Arginine defines this site on a CHAD domain-containing protein from Alphaproteobacteria. Its long, positively charged side chain recurs across the target's helices, around a patch of valine, leucine and isoleucine.

Target sequence: MLSAPLSLGELIDRLTILEIKARRIASPTKRAKVRRELEGLRKIASPYETMAALIVLKRRLRAVNSVLWSLEEASRQRLRRAPNAPGKAAALLTRIARGNDLRHRIKQRISRLAKGGLVEQKSYYS

Starting design, a 90-residue minibinder: DSVEVDEEFSLKAAARALRFLARVGAARARSRREAGRAPSAADQLYYDAVHELLEYMREGDHPEEERALIRELIEALVNLFRRLRRRRRR

The predicted pose of the binder on its target:
Amino acid sequence: MLSAPLSLGELIDRLTILEIKARRIASPTKRAKVRRELEGLRKIASPYETMAALIVLKRRLRAVNSVLWSLEEASRQRLRRAPNAPGKAAALLTRIARGNDLRHRIKQRISRLAKGGLVEQKSYYS
Amino acid sequence: DSVEVDEEFSLKAAARALRFLARVGAARARSRREAGRAPSAADQLYYDAVHELLEYMREGDHPEEERALIRELIEALVNLFRRLRRRRRR
Repeated sequence: MLSAPLSLGELIDRLTILEIKARRIASPTKRAKVRRELEGLRKIASPYETMAALIVLKRRLRAVNSVLWSLEEASRQRLRRAPNAPGKAAALLTRIARGNDLRHRIKQRISRLAKGGLVEQKSYYS
Repeated sequence: DSVEVDEEFSLKAAARALRFLARVGAARARSRREAGRAPSAADQLYYDAVHELLEYMREGDHPEEERALIRELIEALVNLFRRLRRRRRR
């Protein structure tokens, strides 16, 4: 149960991150926990996921998040390999920041698809 | 005007490299199927991301600032992928 309004962009962003985690995390125990959370969020998102505009924007957001995941992993790997020479890891930070700019623009566009930018919560009377 | 031409050349080069990398990914998926191995979930996610970025770039429905961000992200991915390939081929 949500205790605060949830933007559609934030919901879909979280969904795409969980979808990426479910495909990339090797530990079966951690992957199972991710899949349970993903299943729960998909129930909240399902009224919106047939919208043609959302289908396109979600695919774009997932692609952006997949690249960001790879860049973050590369940045961490460069720090592990050369902890006293952080320049190569730092070179990725500008690219990560610019990718996050694109991620946030897509999230805003997604949120505008829902009235008031917020996901409608279930009502027991409707 | 010359700035837009330079950006367009860079984006076209990135798109060609990205399409090449997508073909490599498809060939890897085909090789796994022929060997009787299940598709790699990580490979499929990569393949989907590459194809979606190509479509995103092709659609042309972007403000100028957003187009620059898309180009930079594609370039970052191509550069990262080139380095991963070189390490694998040792």

The binder meets the target mainly through its third and fourth helices, and it serves as the current lead until a design outperforms it. All structures and binding effects here are computed, not measured.

What happens with Glu59Ala + Glu66Thr? The binder's loop residue Glu59 grazes target Arg60, while Glu66, in helix 4, rests on target Leu102 and forms a salt bridge with Arg109.

Prediction: The modelled interface deteriorates sharply, and no reliable pose emerges. Removing negative charges that face arginines is a plausible cause, though either change could be responsible.

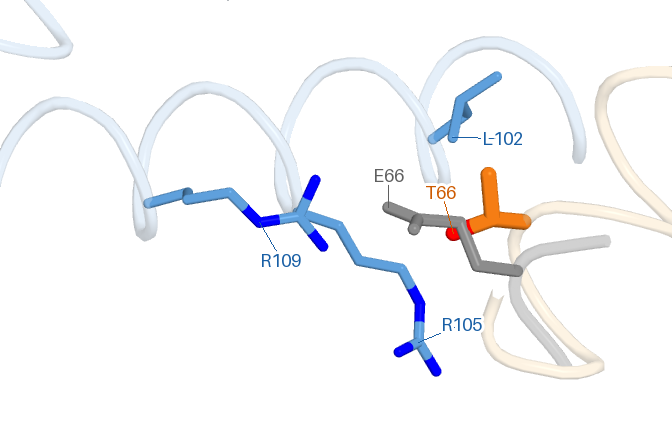
Glu66Thr laid onto the earlier pose, with the old side chain gray, the new one orange, and target Leu102, Arg105 and Arg109 blue. In every panel, a dashed line is a polar contact in that particular model; the description keeps to bonds found in a majority of the models.

How does Glu66Lys + Glu72Asp fare? This reverses the charge facing target Arg109 and shortens Glu72, which pairs with target Arg98.

Prediction: Affinity is expected to fall. The binder adopts a different pose, where Lys66 has no steady contact and Asp72 lies against target Leu71 and pairs with Arg95. Lysine probably suits the arginine-rich surroundings poorly.

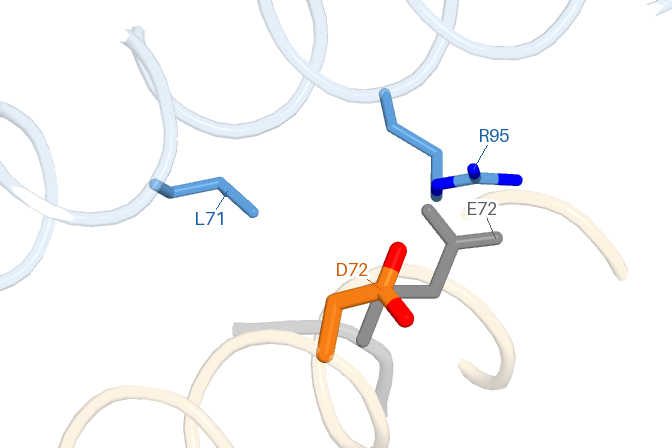
Glu72Asp near target Leu71 and Arg95, with the old binder laid onto the new pose.

What about Ala49Arg + Glu65Asp? The binder's Ala49, in helix 3, sits against target Ala63, and Glu65 forms a salt bridge with target Arg105.

Prediction: The pair is expected to reduce affinity. Asp65 keeps its bridge. Arg49 hydrogen-bonds to target Ser70 but brings its positive charge near Arg24, and the binder's Leu53 and Leu77 lose their packing. Bulk and repulsion at 49 may be the trouble.

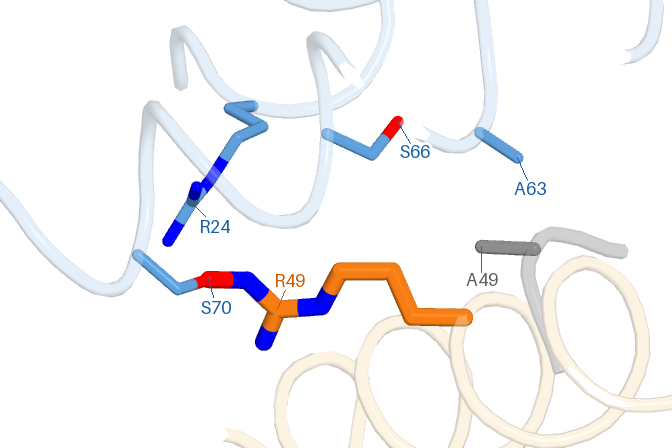
Ala49Arg with target Arg24, Ala63, Ser66 and Ser70.

What do the aromatic rings of Ala41Tyr + Leu53Trp do? Both positions lie in the binder's helix 3, where Ala41 brushes target Arg23 and Leu53 leans on target Ala63.

Prediction: The modelled interface deteriorates badly, leaving no dependable pose. Tryptophan may be too large for the space between the helices, although the tyrosine could also contribute.

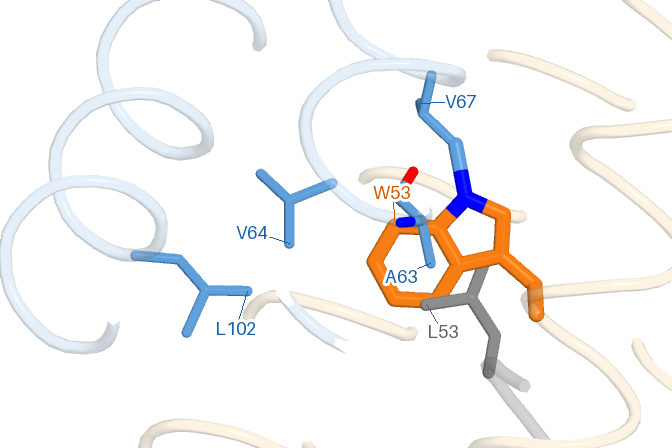
Leu53Trp with target Ala63, Val64, Val67 and Leu102.

How does the binder respond to Glu66Arg + Ala76Leu? Glu66 is the partner of target Arg109, and Ala76, in helix 4, nestles against target Leu71 and Arg95.

Prediction: A large loss of affinity is expected, with no convincing pose. Arginine at 66 would face its own charge, and leucine at 76 may hold the helices apart.

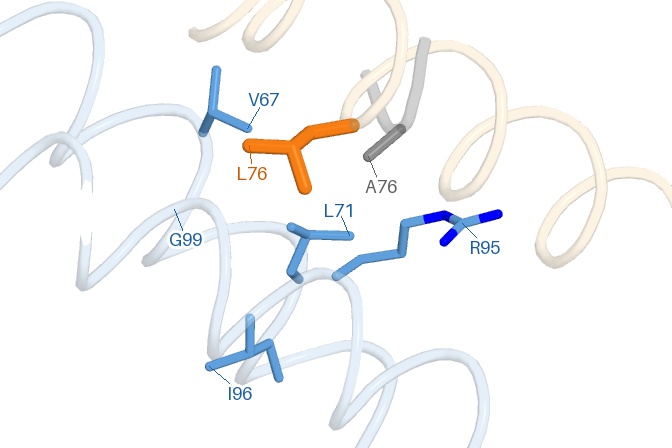
Ala76Leu among target Val67, Leu71, Arg95, Ile96 and Gly99.

Where does Tyr56Leu + Glu66Asn lead? The binder's Tyr56 spans target Arg60, Leu102 and Ile106, and Glu66 touches that same Leu102 while bridging to Arg109.

Prediction: Here the modelled interface deteriorates severely, and the binder finds no trustworthy placement. Leucine lacks the ring's reach, and asparagine lacks the charge. Every replacement of Glu66 has fared poorly, which suggests the glutamate matters, but each came with another change.

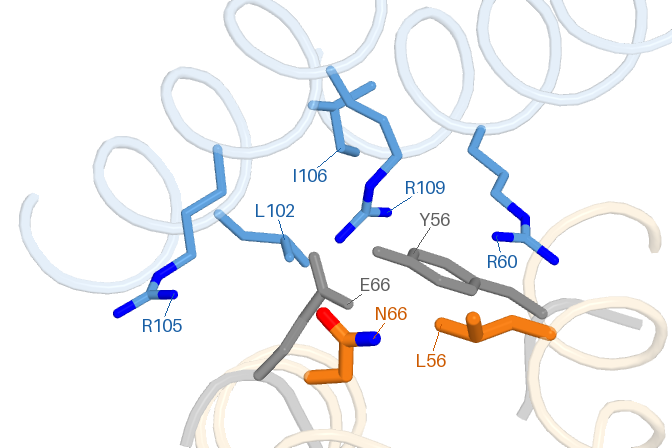
Tyr56Leu + Glu66Asn laid onto the earlier pose, near target Arg60, Leu102, Ile106 and Arg109.

What follows from Glu75Leu + Ala76Gly? In the binder's helix 4, Glu75 only skims target Arg95, while Ala76 presses on target Leu71 and Arg95.

Prediction: These changes are expected to enhance affinity greatly, and the design becomes the current lead. Both new residues touch the target only lightly. Helix 3 contacts shift, however: Leu45 gains target Trp69, Asp48 pairs with target Arg24, and Ala49 trades target Ala63 for Ser66. Dropping the methyl group at 76 may let the binder settle better, though neither change is tested alone.

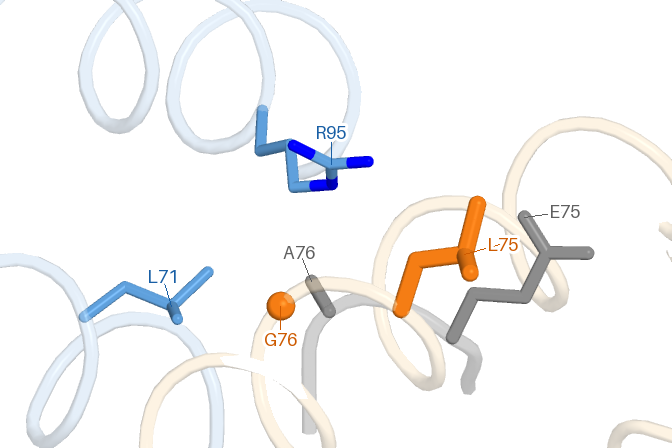
Glu75Leu + Ala76Gly beside target Leu71 and Arg95.

What is the effect of Leu45Asn + Leu80Ile? In the current lead, Leu45 contacts target Arg24, Trp69 and Glu73, with a backbone hydrogen bond to Ser70. The binder's Leu80 covers target Ser70, Leu71, Ala74 and Leu92.

Prediction: The modelled interface improves, and both changes carry forward into the current lead. Asn45 lies against target Arg24 and makes a backbone hydrogen bond with it, while Asp48 loses its bridge there. Ile80 keeps its predecessor's contacts except target Leu92. The binder's Asn79 takes over that contact and hydrogen-bonds to target Arg78. A polar residue may suit the charged edge by Arg24, but the credit cannot be divided.

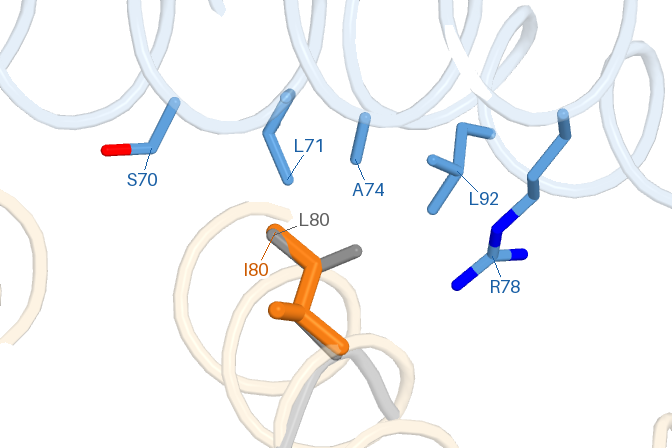
Leu80Ile with target Ser70, Leu71, Ala74, Arg78 and Leu92.

Does Met57Leu + Arg83Ala alter the picture? The binder's Met57 has no steady target contact, and Arg83 lies against target Arg78 and Lys88, both positive like itself.

Prediction: Affinity is expected to stay about level, so the current lead stands. Leu57 remains out of contact, and Ala83 just grazes target Arg78. Relief from repulsion may be offset by lost packing.

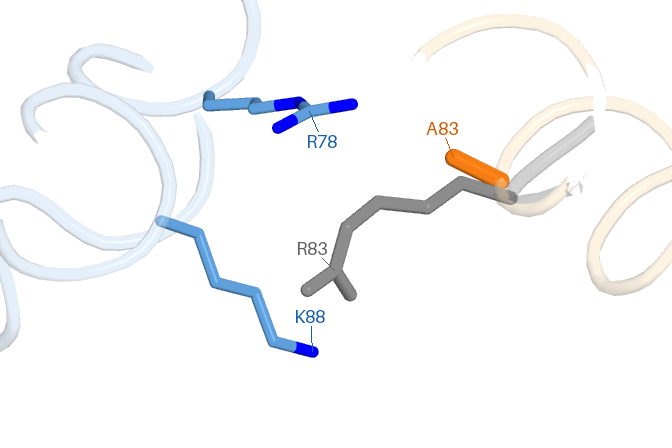
Arg83Ala near target Arg78 and Lys88.

What about Lys12Leu + Ala13Glu? Both positions are in the binder's helix 2, and neither holds a steady contact with the target.

Prediction: The modelled interface is about as good as before. The new residues also stay clear of the target, probably too distant for their charge to matter, although the binder's Glu65 loses its packing on target Arg105.

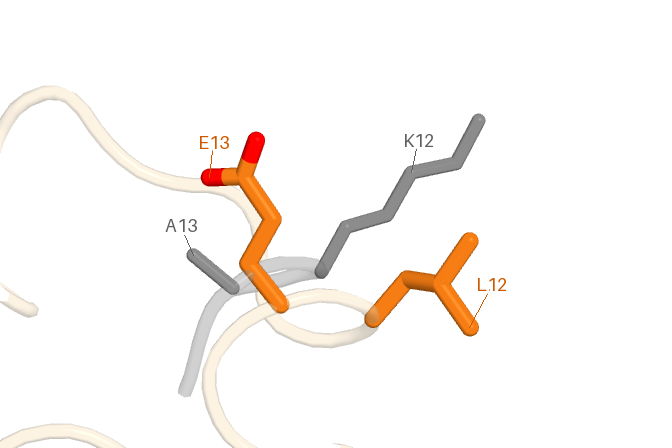
Lys12Leu + Ala13Glu, with no target residue close enough to draw.

How does Glu55Trp + Arg83Ile compare? Glu55, in the binder's helix 3, brushes target Arg59, and Arg83 adjoins target Arg78 and Lys88.

Prediction: No real shift in affinity is expected. Trp55 lies across target Arg59 and Arg60, and Ile83 rests on target Arg78. The binder's Glu52 replaces Glu59 as the partner of target Arg59, while hydrogen bonds to target Ser66 and Arg78 disappear. Gains and losses seem to cancel.

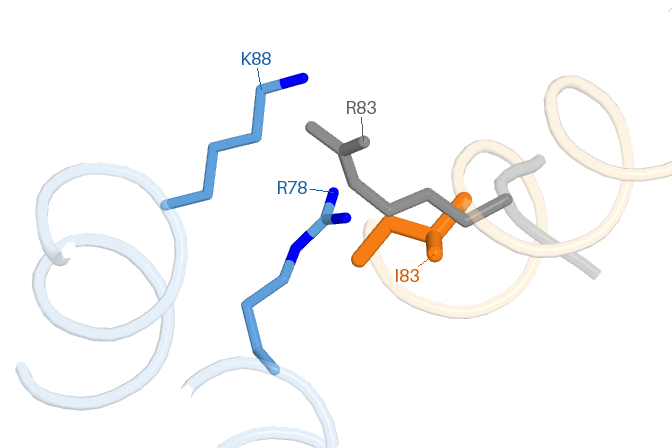
Arg83Ile next to target Arg78 and Lys88.

What comes of Ala27Glu + Ile70Leu? The binder's Ala27, in helix 2, makes no steady contact, and Ile70, in helix 4, just reaches target Leu102.

Prediction: The modelled interface holds steady, and the current lead stays. Glu27 remains away from the target, while Leu70 meets Leu102 more fully. Similar size and nonpolar character probably explain why the swap is tolerated.

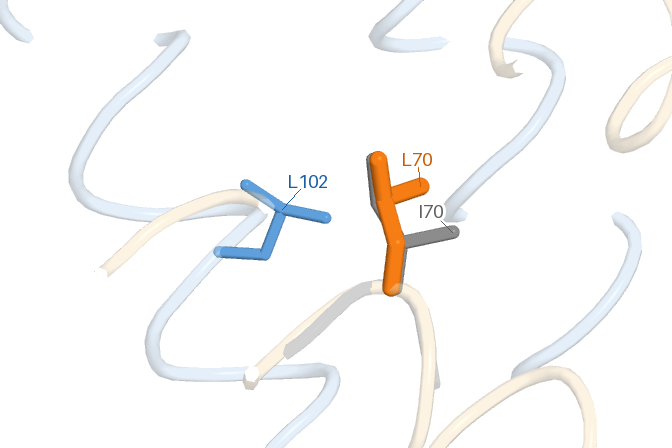
Ile70Leu beside target Leu102.

And Glu59Arg + Ile70Phe? In the current lead, Glu59 forms salt bridges with target Arg59 and Arg60, and Ile70 sits at the fringe of target Leu102.

Prediction: This combination is expected to reduce affinity substantially. The binder's new arginine faces the like charge of target Arg60, and Phe70 lies against target Leu102. Hydrogen bonds from the binder's Asn45 and Glu52 vanish. Charge reversal is a likely cause, though the ring's bulk may add to it.

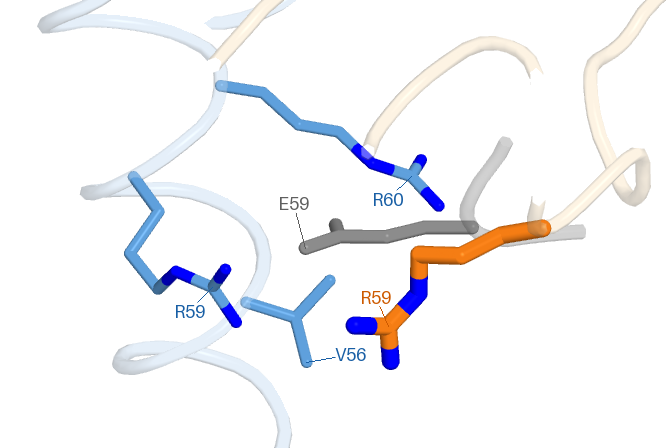
Glu59Arg with target Val56, Arg59 and Arg60.

What does Asp48Met + Tyr56Arg bring? The binder's Asp48 now lacks a steady partner, while Tyr56 touches target Arg60, Ala63, Val64, Leu102 and Ile106.

Prediction: The modelled interface deteriorates markedly. Met48 finds no partner, and the binder's Arg56 leaves the nonpolar patch to lie along target Arg59 and Arg60. New contacts from the nearby binder loop do not compensate. As with leucine at 56, losing the ring is a probable cause.

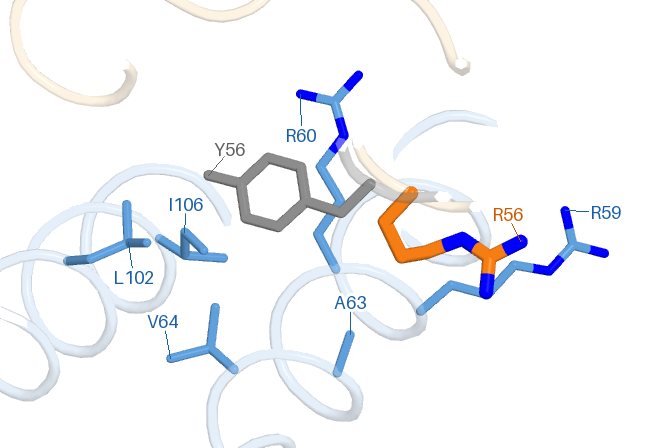
Tyr56Arg amid target Arg59, Arg60, Ala63, Val64, Leu102 and Ile106.

How do the smaller side chains of Glu55Asp + Ile70Ser behave? The binder's Glu55 and Ile70 make only glancing contact, with target Arg59 and Leu102 respectively.

Prediction: Expected affinity drops steeply. Asp55 has no steady contact, and Ser70 of the binder still grazes target Leu102. More tellingly, the binder's Tyr56 loses target Val64, Leu102 and Ile106. A medium-sized nonpolar residue at 70 may support that tyrosine, although Asp55 is its neighbor and could also disturb it.

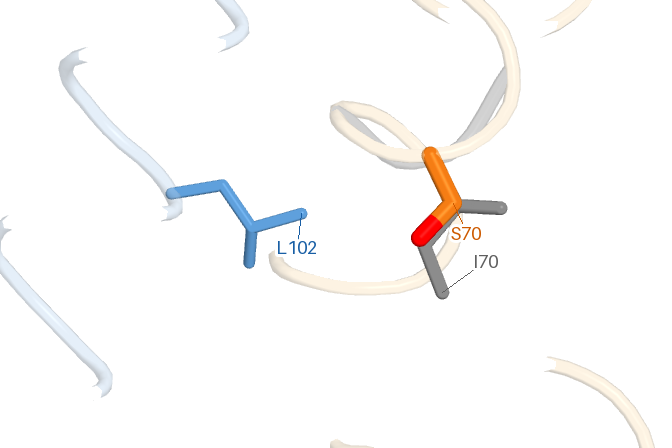
Ile70Ser near target Leu102.

What happens with Leu75Ala + Arg83Ala? In the current lead, Leu75 rests on target Arg95, and Arg83 on target Arg78 and Lys88.

Prediction: Affinity is expected to be essentially unchanged. Ala75 still meets target Arg95 and Ala83 skims Arg78, while the binder's Ile80 loses target Ser70. Leucine seems dispensable at 75, hinting that the earlier gain came from Gly76 or from removing Glu75.

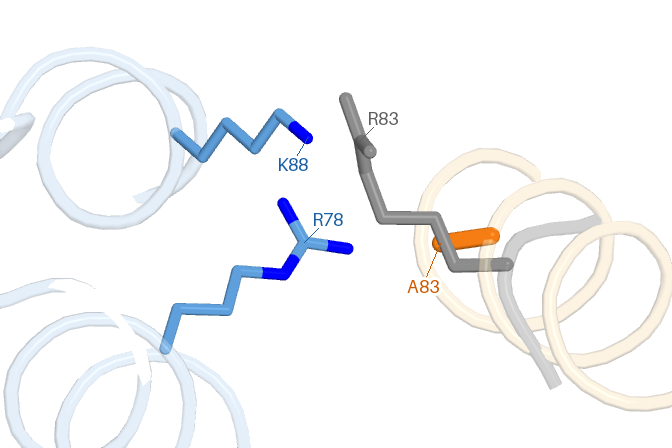
Arg83Ala with target Arg78 and Lys88.

The best design overall carries Leu45Asn + Glu75Leu + Ala76Gly + Leu80Ile. Its predicted interface is confident and far better than the starting one.

Final sequence: DSVEVDEEFSLKAAARALRFLARVGAARARSRREAGRAPSAADQNYYDAVHELLEYMREGDHPEEERALIRELILGLVNIFRRLRRRRRR

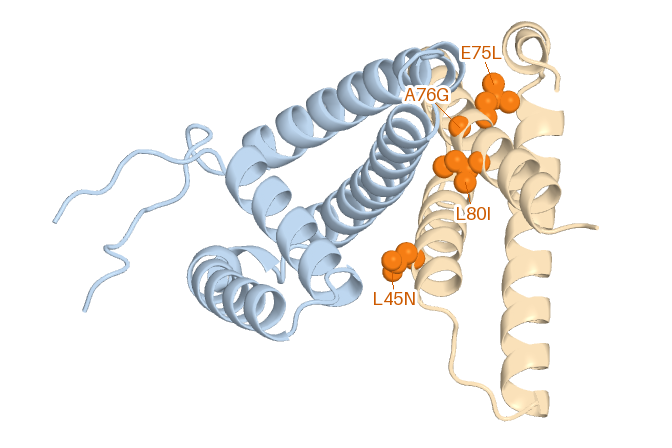
The final complex, with the target pale blue, the binder pale orange, and side chains that differ from the start as orange spheres.

The predictions favor a close-fitting nonpolar center ringed by acids, with the caution that changes always came in pairs. In the center, the binder's Tyr56 covers target Val64, Leu102 and Ile106. Its leucines at 53, 73 and 77 meet target Val67, Leu69 meets target Leu102, and Ile80 meets target Leu71 and Ala74. Small residues suit binder positions 49 and 76, and isoleucine or leucine suits 70.

Around the rim, the favored binder has Glu52 facing target Arg62, Glu59 facing Arg59 and Arg60, Glu65 facing Arg105, Glu66 facing Arg109, and Glu72 facing Arg95. Its asparagines at 45 and 79 add hydrogen bonds to target Arg24 and Arg78. Binder position 83 and the tested helix 2 positions appear tolerant.

The predictions disfavor positive charge at binder positions 49, 56, 59 and 66, added bulk at 53 and 76, serine at 70, and giving up the tyrosine ring at 56.